Side-chain swaps in a minibinder against a Thiohalophilus Hpt domain-containing protein

The target was the Hpt domain-containing protein from Thiohalophilus.

Target sequence: MHNKPNNIQGRLAQLQRKYARQLPAKIAAIQRDWQALGENMTPDGLEQLMRQCHTLAGTGTSYGFARVTEHCRAIEQLLRAVIEQEQSLDATLSQQIDHHLRQLTEQAEQAADEIRD

Starting binder sequence: NEFIEELLYEMMEEVQKEMRELYRRIRSEGGGGSEELYLMFVELLEMHDELEEKMEEVEEAMQ

A model of the two together, with the target as the first chain:
């Protein structure tokens, strides 16, 4: 018998802490890909960025970071408008994406502070 | 290689879908979902965590 048999809450907390530790790197990867698009807009780059946001949006709430899901979903929807509705990635849309990325950075910082405590 | 990476990505997407479905079920049962549902949920998150680690290993090997 191991030292914490069937400790559901402890196992969940451990998973949430690991996700929180990985969150800054996940968000940094999204930020780097977003910056690359700003320098050279390509369809492959848009697809890659949308896939990264889709994945992070799909996991945040389950790991206890619902605000991560909210902001990533918003970015995904903005990018989908560019890809599927042939909208231009203009300054207004770019500013909306920048806003959500700033919020994601705050979520990563808050998550990191919670782990240290 | 590319085939393994794509397979892992598809598996991860399916697990993430199940995670969200199970989370929704637990929430809809008034937050007092059975211990069995919570155990299934935690086990699914553990599987997802393992798949992510495997994906990172594959991506590094392709470098």
């Amino acid at each position: 018998m191991h030292n914490k048999p069937n400790n559901i809450q402890g196992r969940l907390a451990q998973l949430q802490r690991k996700y929180a530790r990985q969150l800054p790197a996940k968000i940094a990867a999204i930020q780097r890909d977003w910056q690359a698009l700003g320098e050279n807009m390509t369809p492959d780059g848009l697809e890659q960025l949308m896939r990264q946001c889709h994945t992070l949006a799909g996991t945040g709430t389950s790991y206890g970071f619902a605000r991560v899901t909210e902001h990533c979903r918003a970015i995904e929807q903005l990018l989908r408008a560019v890809i599927e509705q042939e909208q231009s990635l203009d300054a207004t849309l770019s500013q909306q994406i920048d806003h959500h990325l700033r919020q994601l950075t705050e979520q990563a910082e808050q998550a990191a502070d919670e782990i240290r405590d | 290689n590319e085939f393994i990476e794509e397979l892992l990505y598809e598996m991860m997407e399916e697990v993430q879908k199940e995670m969200r479905e199970l989370y929704r079920r637990i929430r809809s049962e008034g937050g007092g979902g059975s211990e069995e549902l919570y155990l299934m949920f935690v086990e699914l998150l553990e599987m997802h965590d393992e798949l992510e680690e495997k994906m990172e290993e594959v991506e590094e090997a392709m470098q």

Every structure and outcome described here was computed rather than measured, so all statements about binding are predictions.

The first variant carried the binder swaps R20→M, L39→Q and L45→I, and was predicted to be severely harmful. In the starting binder, R20 on helix 1 lay against target G58. On helix 2, L39 met target I8, while L45 rested on target L15 and Y63. The variant could not be placed reliably, so the starting sequence remained the working design.

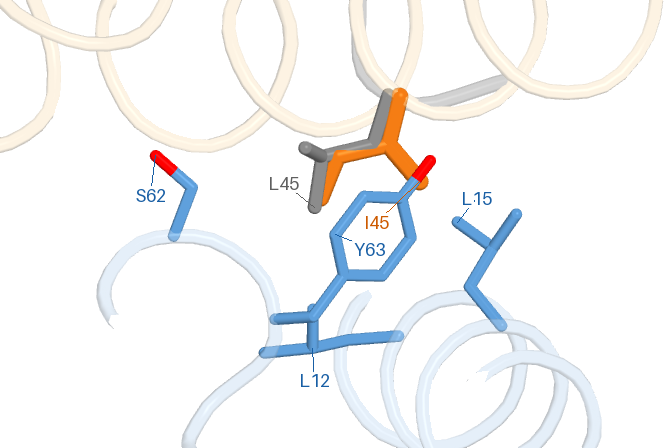
Binder L45→I overlaid on the earlier pose, with the old side chain in gray, the new in orange and target L12, L15, S62 and Y63 in blue. Throughout, dashed lines are the polar contacts of just the one model drawn; the text follows the consensus of the predictions, so the two can differ.

Swapping E53→L and E56→M on helix 2 was also predicted to be very harmful. Binder E53 had formed a salt bridge with target K18, and E56 had grazed target Q22. No dependable binding mode emerged, possibly because hydrophobic side chains suited these polar partners poorly.

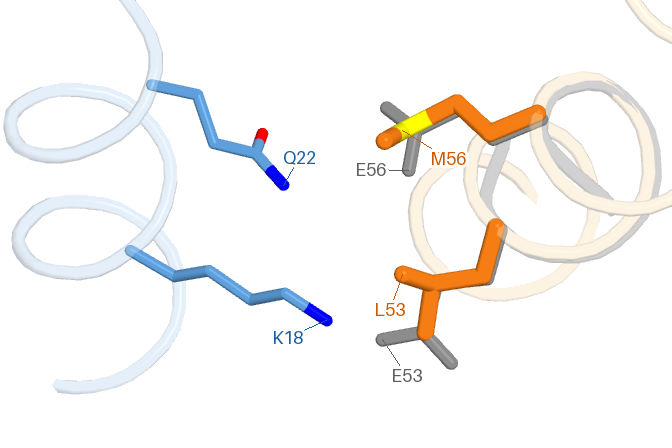
Binder E53→L and E56→M overlaid on the earlier pose, beside target K18 and Q22.

The pair Y23→A and F41→Y was predicted to be harmful. Alanine gave up the contact between binder Y23 and target T61. Binder F41 had leaned on target S62, and the tyrosine replacing it hydrogen-bonded to that residue's backbone. This bond and new polar contacts along helix 1 apparently did not make up for the lost packing.

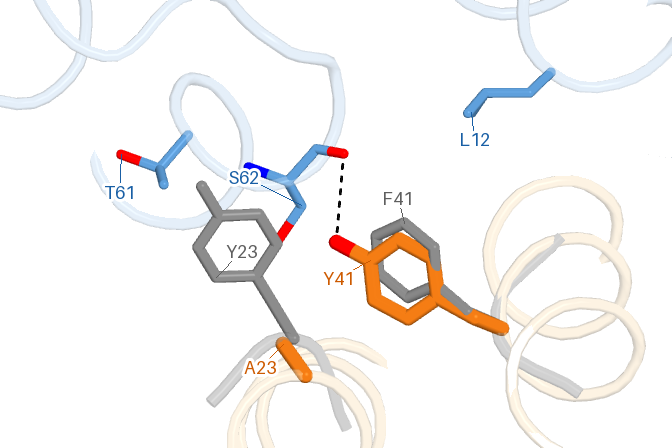
Binder F41→Y and Y23→A with target L12, T61 and S62.

Severe harm was predicted for Y9→W with E46→S. Binder Y9 had lain against target R51, while E46 paired with target R11 and touched L15. Serine is too short and neutral to reproduce that salt bridge, but with no trustworthy model of the complex, its effect could not be separated from the tryptophan's.

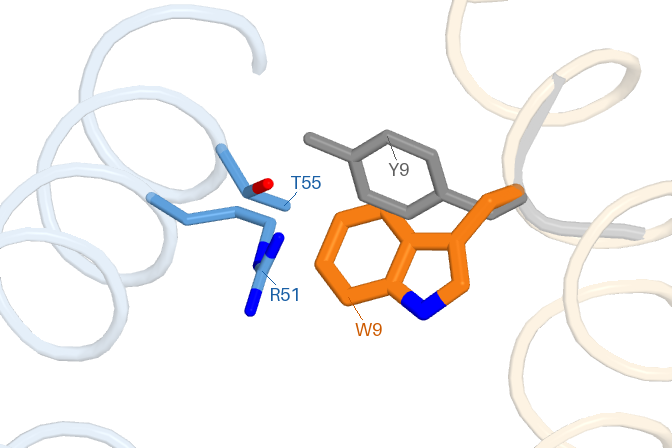
Binder Y9→W overlaid on the earlier pose, near target R51 and T55.

Together, Y23→K and F41→T were predicted to be highly harmful. The lysine only brushed target T61, and the threonine lost the contact with target S62. Binder R20 and L45 also lost packing, suggesting that one or both aromatic rings had helped seat the helices.

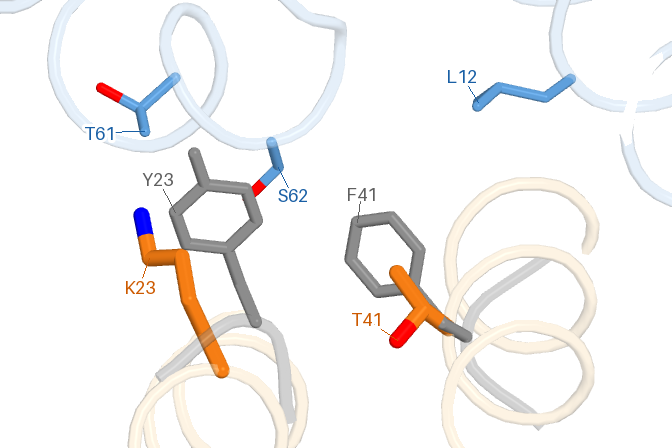
Binder Y23→K and F41→T with target L12, T61 and S62.

The next variant, L45→M with E53→N, was predicted to be very harmful. It altered the binder leucine facing target L15 and Y63 and removed the charge paired with target K18. Either change might have mattered, and the modelled placement was too uncertain to say which.

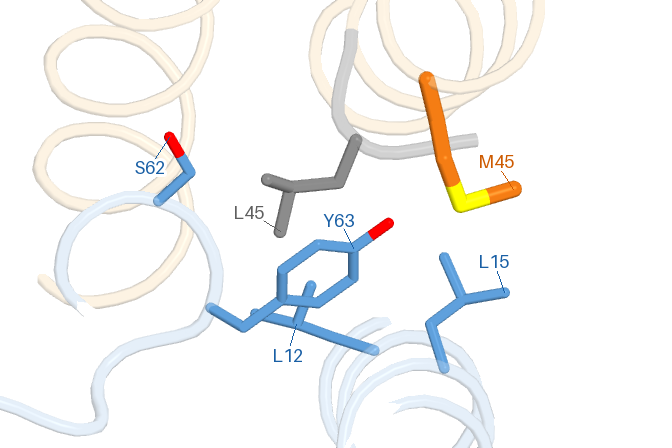
Binder L45→M among target L12, L15, S62 and Y63.

Combining F41→P, V42→A and E53→V was predicted to be severely harmful. The original residues had engaged target S62, R11 and K18, respectively, and the variant found no convincing position. Proline lacks the backbone amide hydrogen that a helix relies on, so it may also have distorted helix 2.

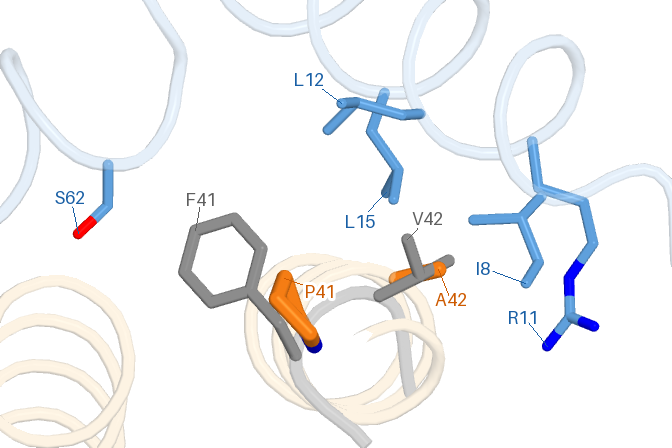
Binder V42→A and F41→P overlaid on the earlier pose, with target I8, R11, L12, L15 and S62.

The swaps E35→R and E46→M were predicted to be harmful. Binder E35 had rested on target I8, whereas arginine merely skimmed I8 and nearby P5. Methionine kept the contact with target L15 but lost the salt bridge to R11. This was consistent with a need for negative charge at binder position 46, though neither swap was tested alone.

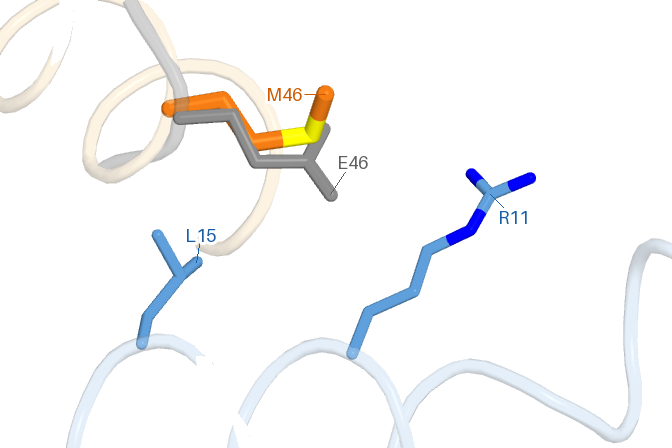
Binder E46→M beside target R11 and L15.

For Y23→W with H48→A, the predicted effect was very harmful. Despite its size, tryptophan did not keep the tyrosine's hold on target T61. Binder H48 had both pressed against target Y63 and hydrogen-bonded to it, while alanine scarcely reached it. Contacts gained by binder E6, M12 and E13 seemingly could not compensate.

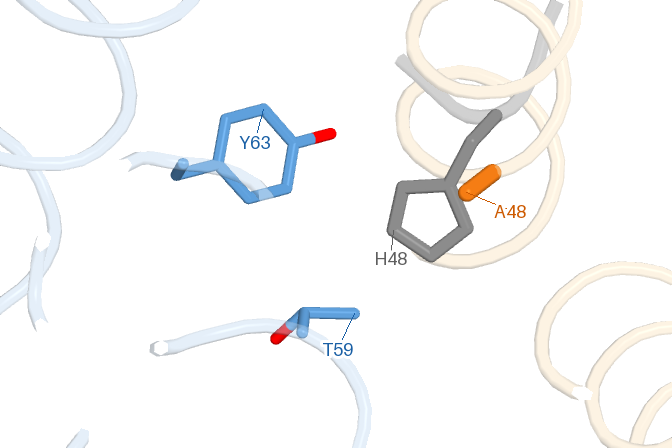
Binder H48→A with target T59 and Y63.

A variant bearing M19→P, Y23→W and E53→R was predicted to be highly harmful. Binder M19 had covered target S62 and Y63, but proline only grazed S62 and may have bent helix 1. Tryptophan again missed target T61. Arginine, which shares the charge of target K18, made no lasting contact in place of the salt bridge.

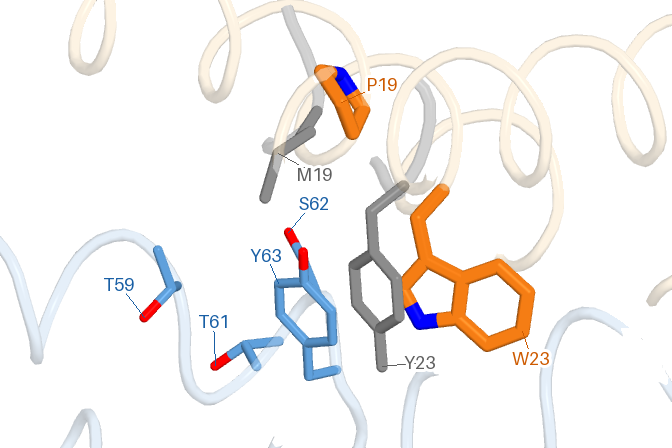
Binder M19→P and Y23→W with target T59, T61, S62 and Y63.

Harm was predicted for E35→D with L45→I. The shorter aspartate no longer reached target I8. Isoleucine still met target L15 and Y63, but the backbone hydrogen bond to Y63 disappeared, as did the contact between binder V42 and target R11. Branching closer to the backbone may have shifted the fit of helix 2.

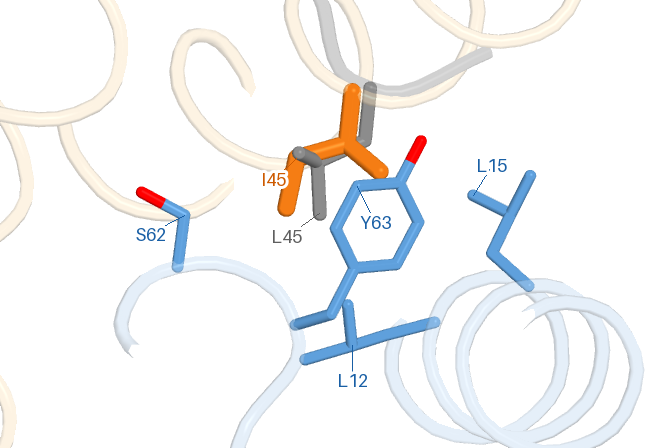
Binder L45→I with target L12, L15, S62 and Y63.

The combination of M19→A, Y38→R and D49→M was predicted to be helpful, and it became the working design. Binder D49 had touched target L15 and formed a salt bridge with K18. Methionine gave up the charge but spread across target L15, K18, Y19 and Y63, a largely hydrophobic patch that plausibly suited a flexible, nonpolar chain. Binder R38 sat more fully on target I8 than tyrosine had, while A19 kept only a glancing contact with target S62. Elsewhere, binder E6, E13 and R20 gained polar bonds to target R51, H54 and G58, respectively, and binder L45 left target L15. Those polar bonds had also appeared in a harmful variant, and no single swap could be credited.

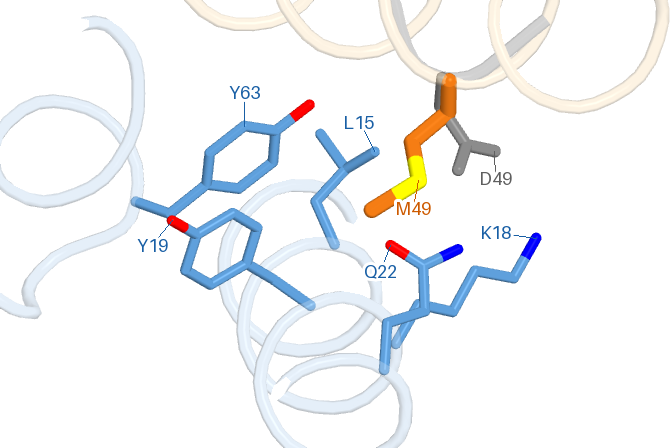
Binder D49→M among target L15, K18, Y19, Q22 and Y63.

Against this new working design, Y9→E, L45→E and H48→L were predicted to be severely harmful. Binder Y9 had met target R51, and both L45 and H48 had packed and hydrogen-bonded with target Y63. No reliable complex was obtained. A charge beside that ring, or the loss of histidine's hydrogen bond, could have contributed.

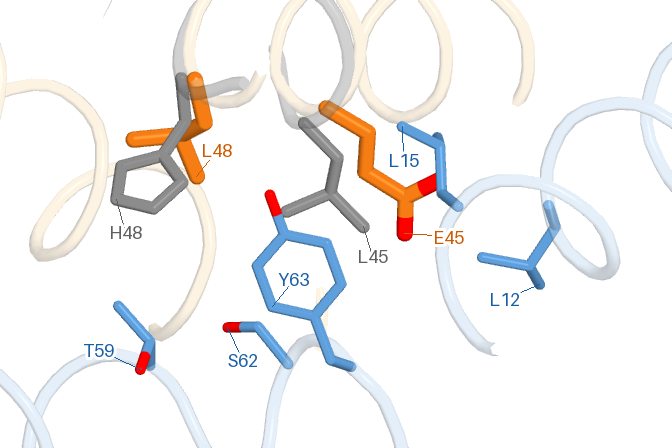
Binder L45→E and H48→L overlaid on the earlier pose, with target L12, L15, T59, S62 and Y63.

Introducing Q16→Y and L39→I was predicted to be very harmful. Isoleucine preserved the contact with target I8, and tyrosine covered target G58 as well as the glutamine's partner, T59. However, binder R20 lost its hold on G58, and binder E13 its bond to target H54. The bulky ring may have crowded helix 1 where it approached the target backbone.

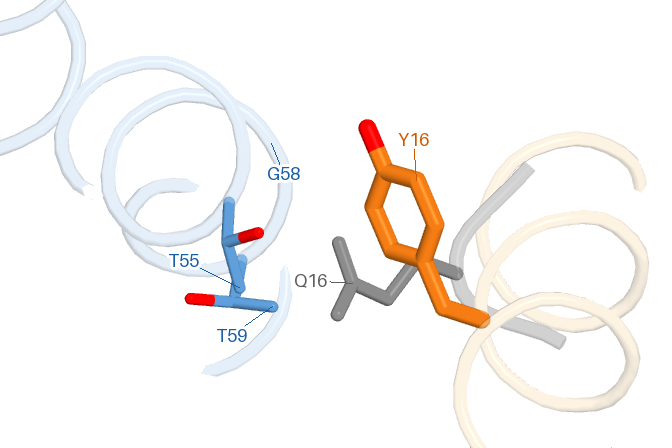
Binder Q16→Y with target T55, G58 and T59.

The set R38→Y, F41→Q and L45→K was likewise predicted to be highly harmful. It restored the starting residue opposite target I8 and put polar side chains where hydrophobic ones had met target S62 and Y63. Lost nonpolar packing was a plausible cause, although the variant's position was too doubtful to confirm it.

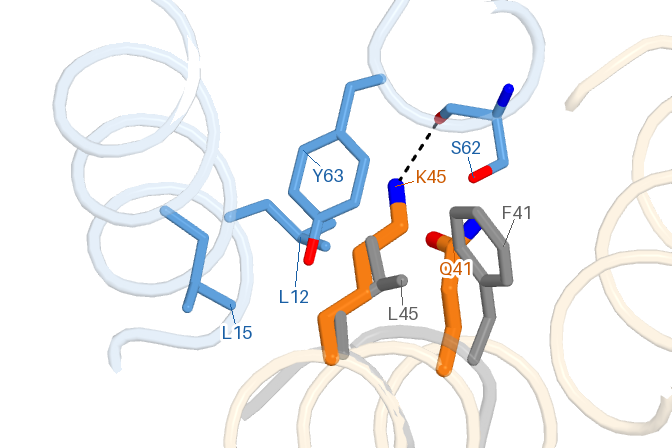
Binder L45→K and F41→Q with target L12, L15, S62 and Y63.

With E13→P, Y23→N and R38→K, the prediction was again of severe harm. Lysine maintained the contact with target I8, but asparagine only brushed target T61 and S62. Proline removed the hydrogen bond to target H54, and binder E6 and Y9 both let go of target R51, as might follow from a disturbed helix 1.

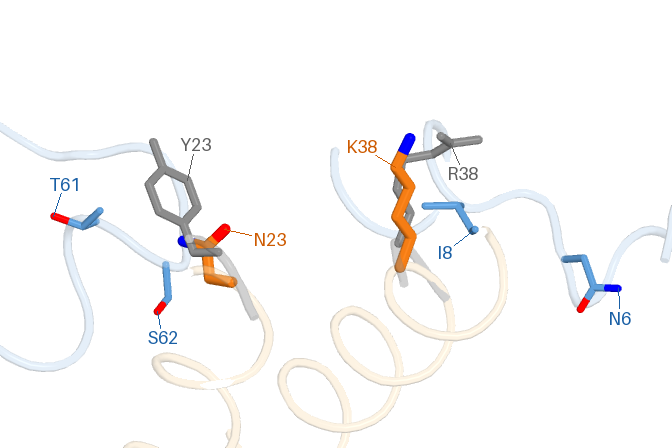
Binder Y23→N and R38→K with target N6, I8, T61 and S62.

The pair Q16→S and E52→S was predicted to be helpful and was carried into the working design. Binder Q16 had rested on target T59, whereas serine lightly touched G58 and T59. Binder position 52 traded a salt bridge with target K26 for a hydrogen bond to target Q22, which binder E56 now also engaged. Binder V42 lost contact with target L12, but binder R20 no longer sat near the like-charged target R73. Less crowding, less repulsion or the new bonds could each have explained the gain.

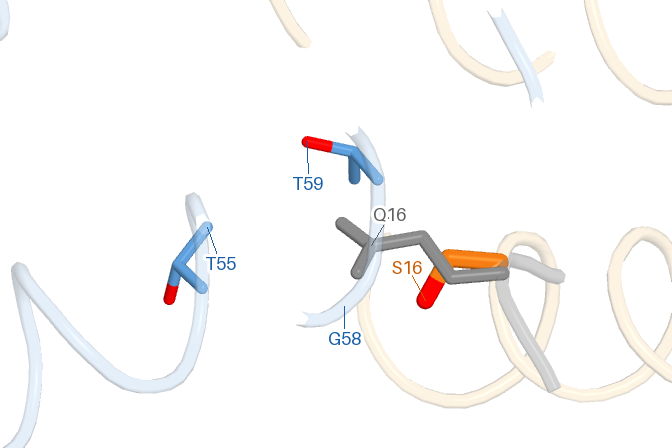
Binder Q16→S with target T55, G58 and T59.

Swapping E53→D and E56→D was predicted to be harmless but of no clear benefit, so the working design was kept. Binder D53 retained the salt bridge to target K18, suggesting that charge mattered more than length there. Binder D56 and S52 no longer bonded to target Q22, and binder R20 again approached target R73. The contacts did not explain why these changes cost so little.

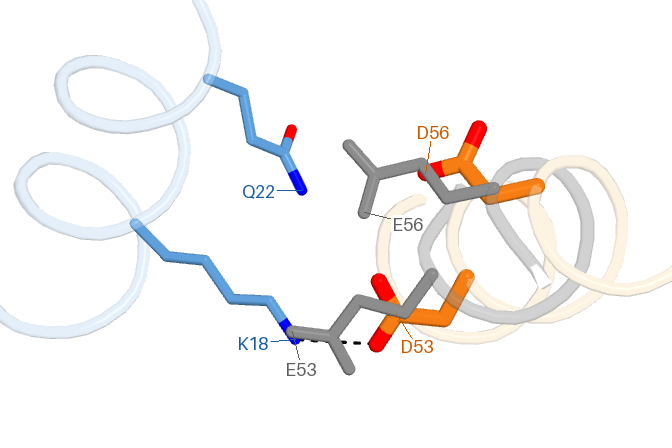
Binder E53→D and E56→D beside target K18 and Q22.

The best design overall carried Q16→S, M19→A, Y38→R, D49→M and E52→S. It was predicted to improve on the starting binder, and its interface was modelled with confidence.

Final binder sequence: NEFIEELLYEMMEEVSKEARELYRRIRSEGGGGSEELRLMFVELLEMHMELSEKMEEVEEAMQ

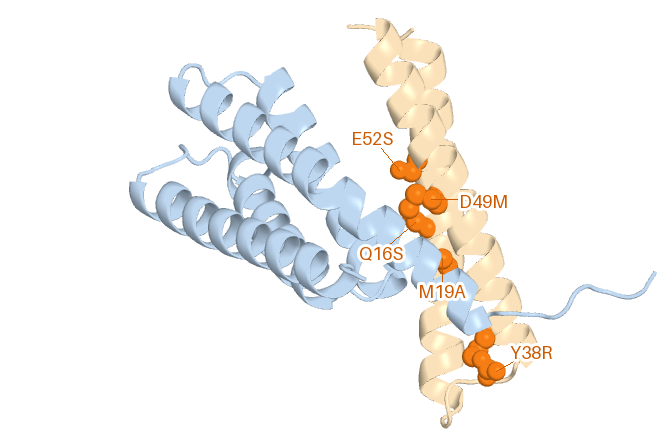
The whole final complex, with the target in pale blue, the binder in pale orange and side chains that differ from the start as orange spheres.

The predictions favored an interface centered on target Y63 and its surroundings, carried by hydrophobic F41, L45 and M49 and hydrogen-bonding H48 on binder helix 2. Acidic binder residues flanked this patch, with E46 facing target R11 and either glutamate or aspartate at 53 facing target K18, while binder R38 and L39 covered target I8. On helix 1, the favored design placed E6 and Y9 at target R51, E13 at target H54, R20 at target G58 and Y23 at target T61, with small side chains at 16 and 19. Hydrogen bonds to target Q22 appeared dispensable.

The predictions disfavored variants with proline in either binder helix, a bulky ring at 16, loss of the acid at 46 or 53, or any tested replacement of Y9, Y23, F41, L45 or H48. Because the swaps always came in groups, these preferences were inferences from combinations and not established effects of single residues.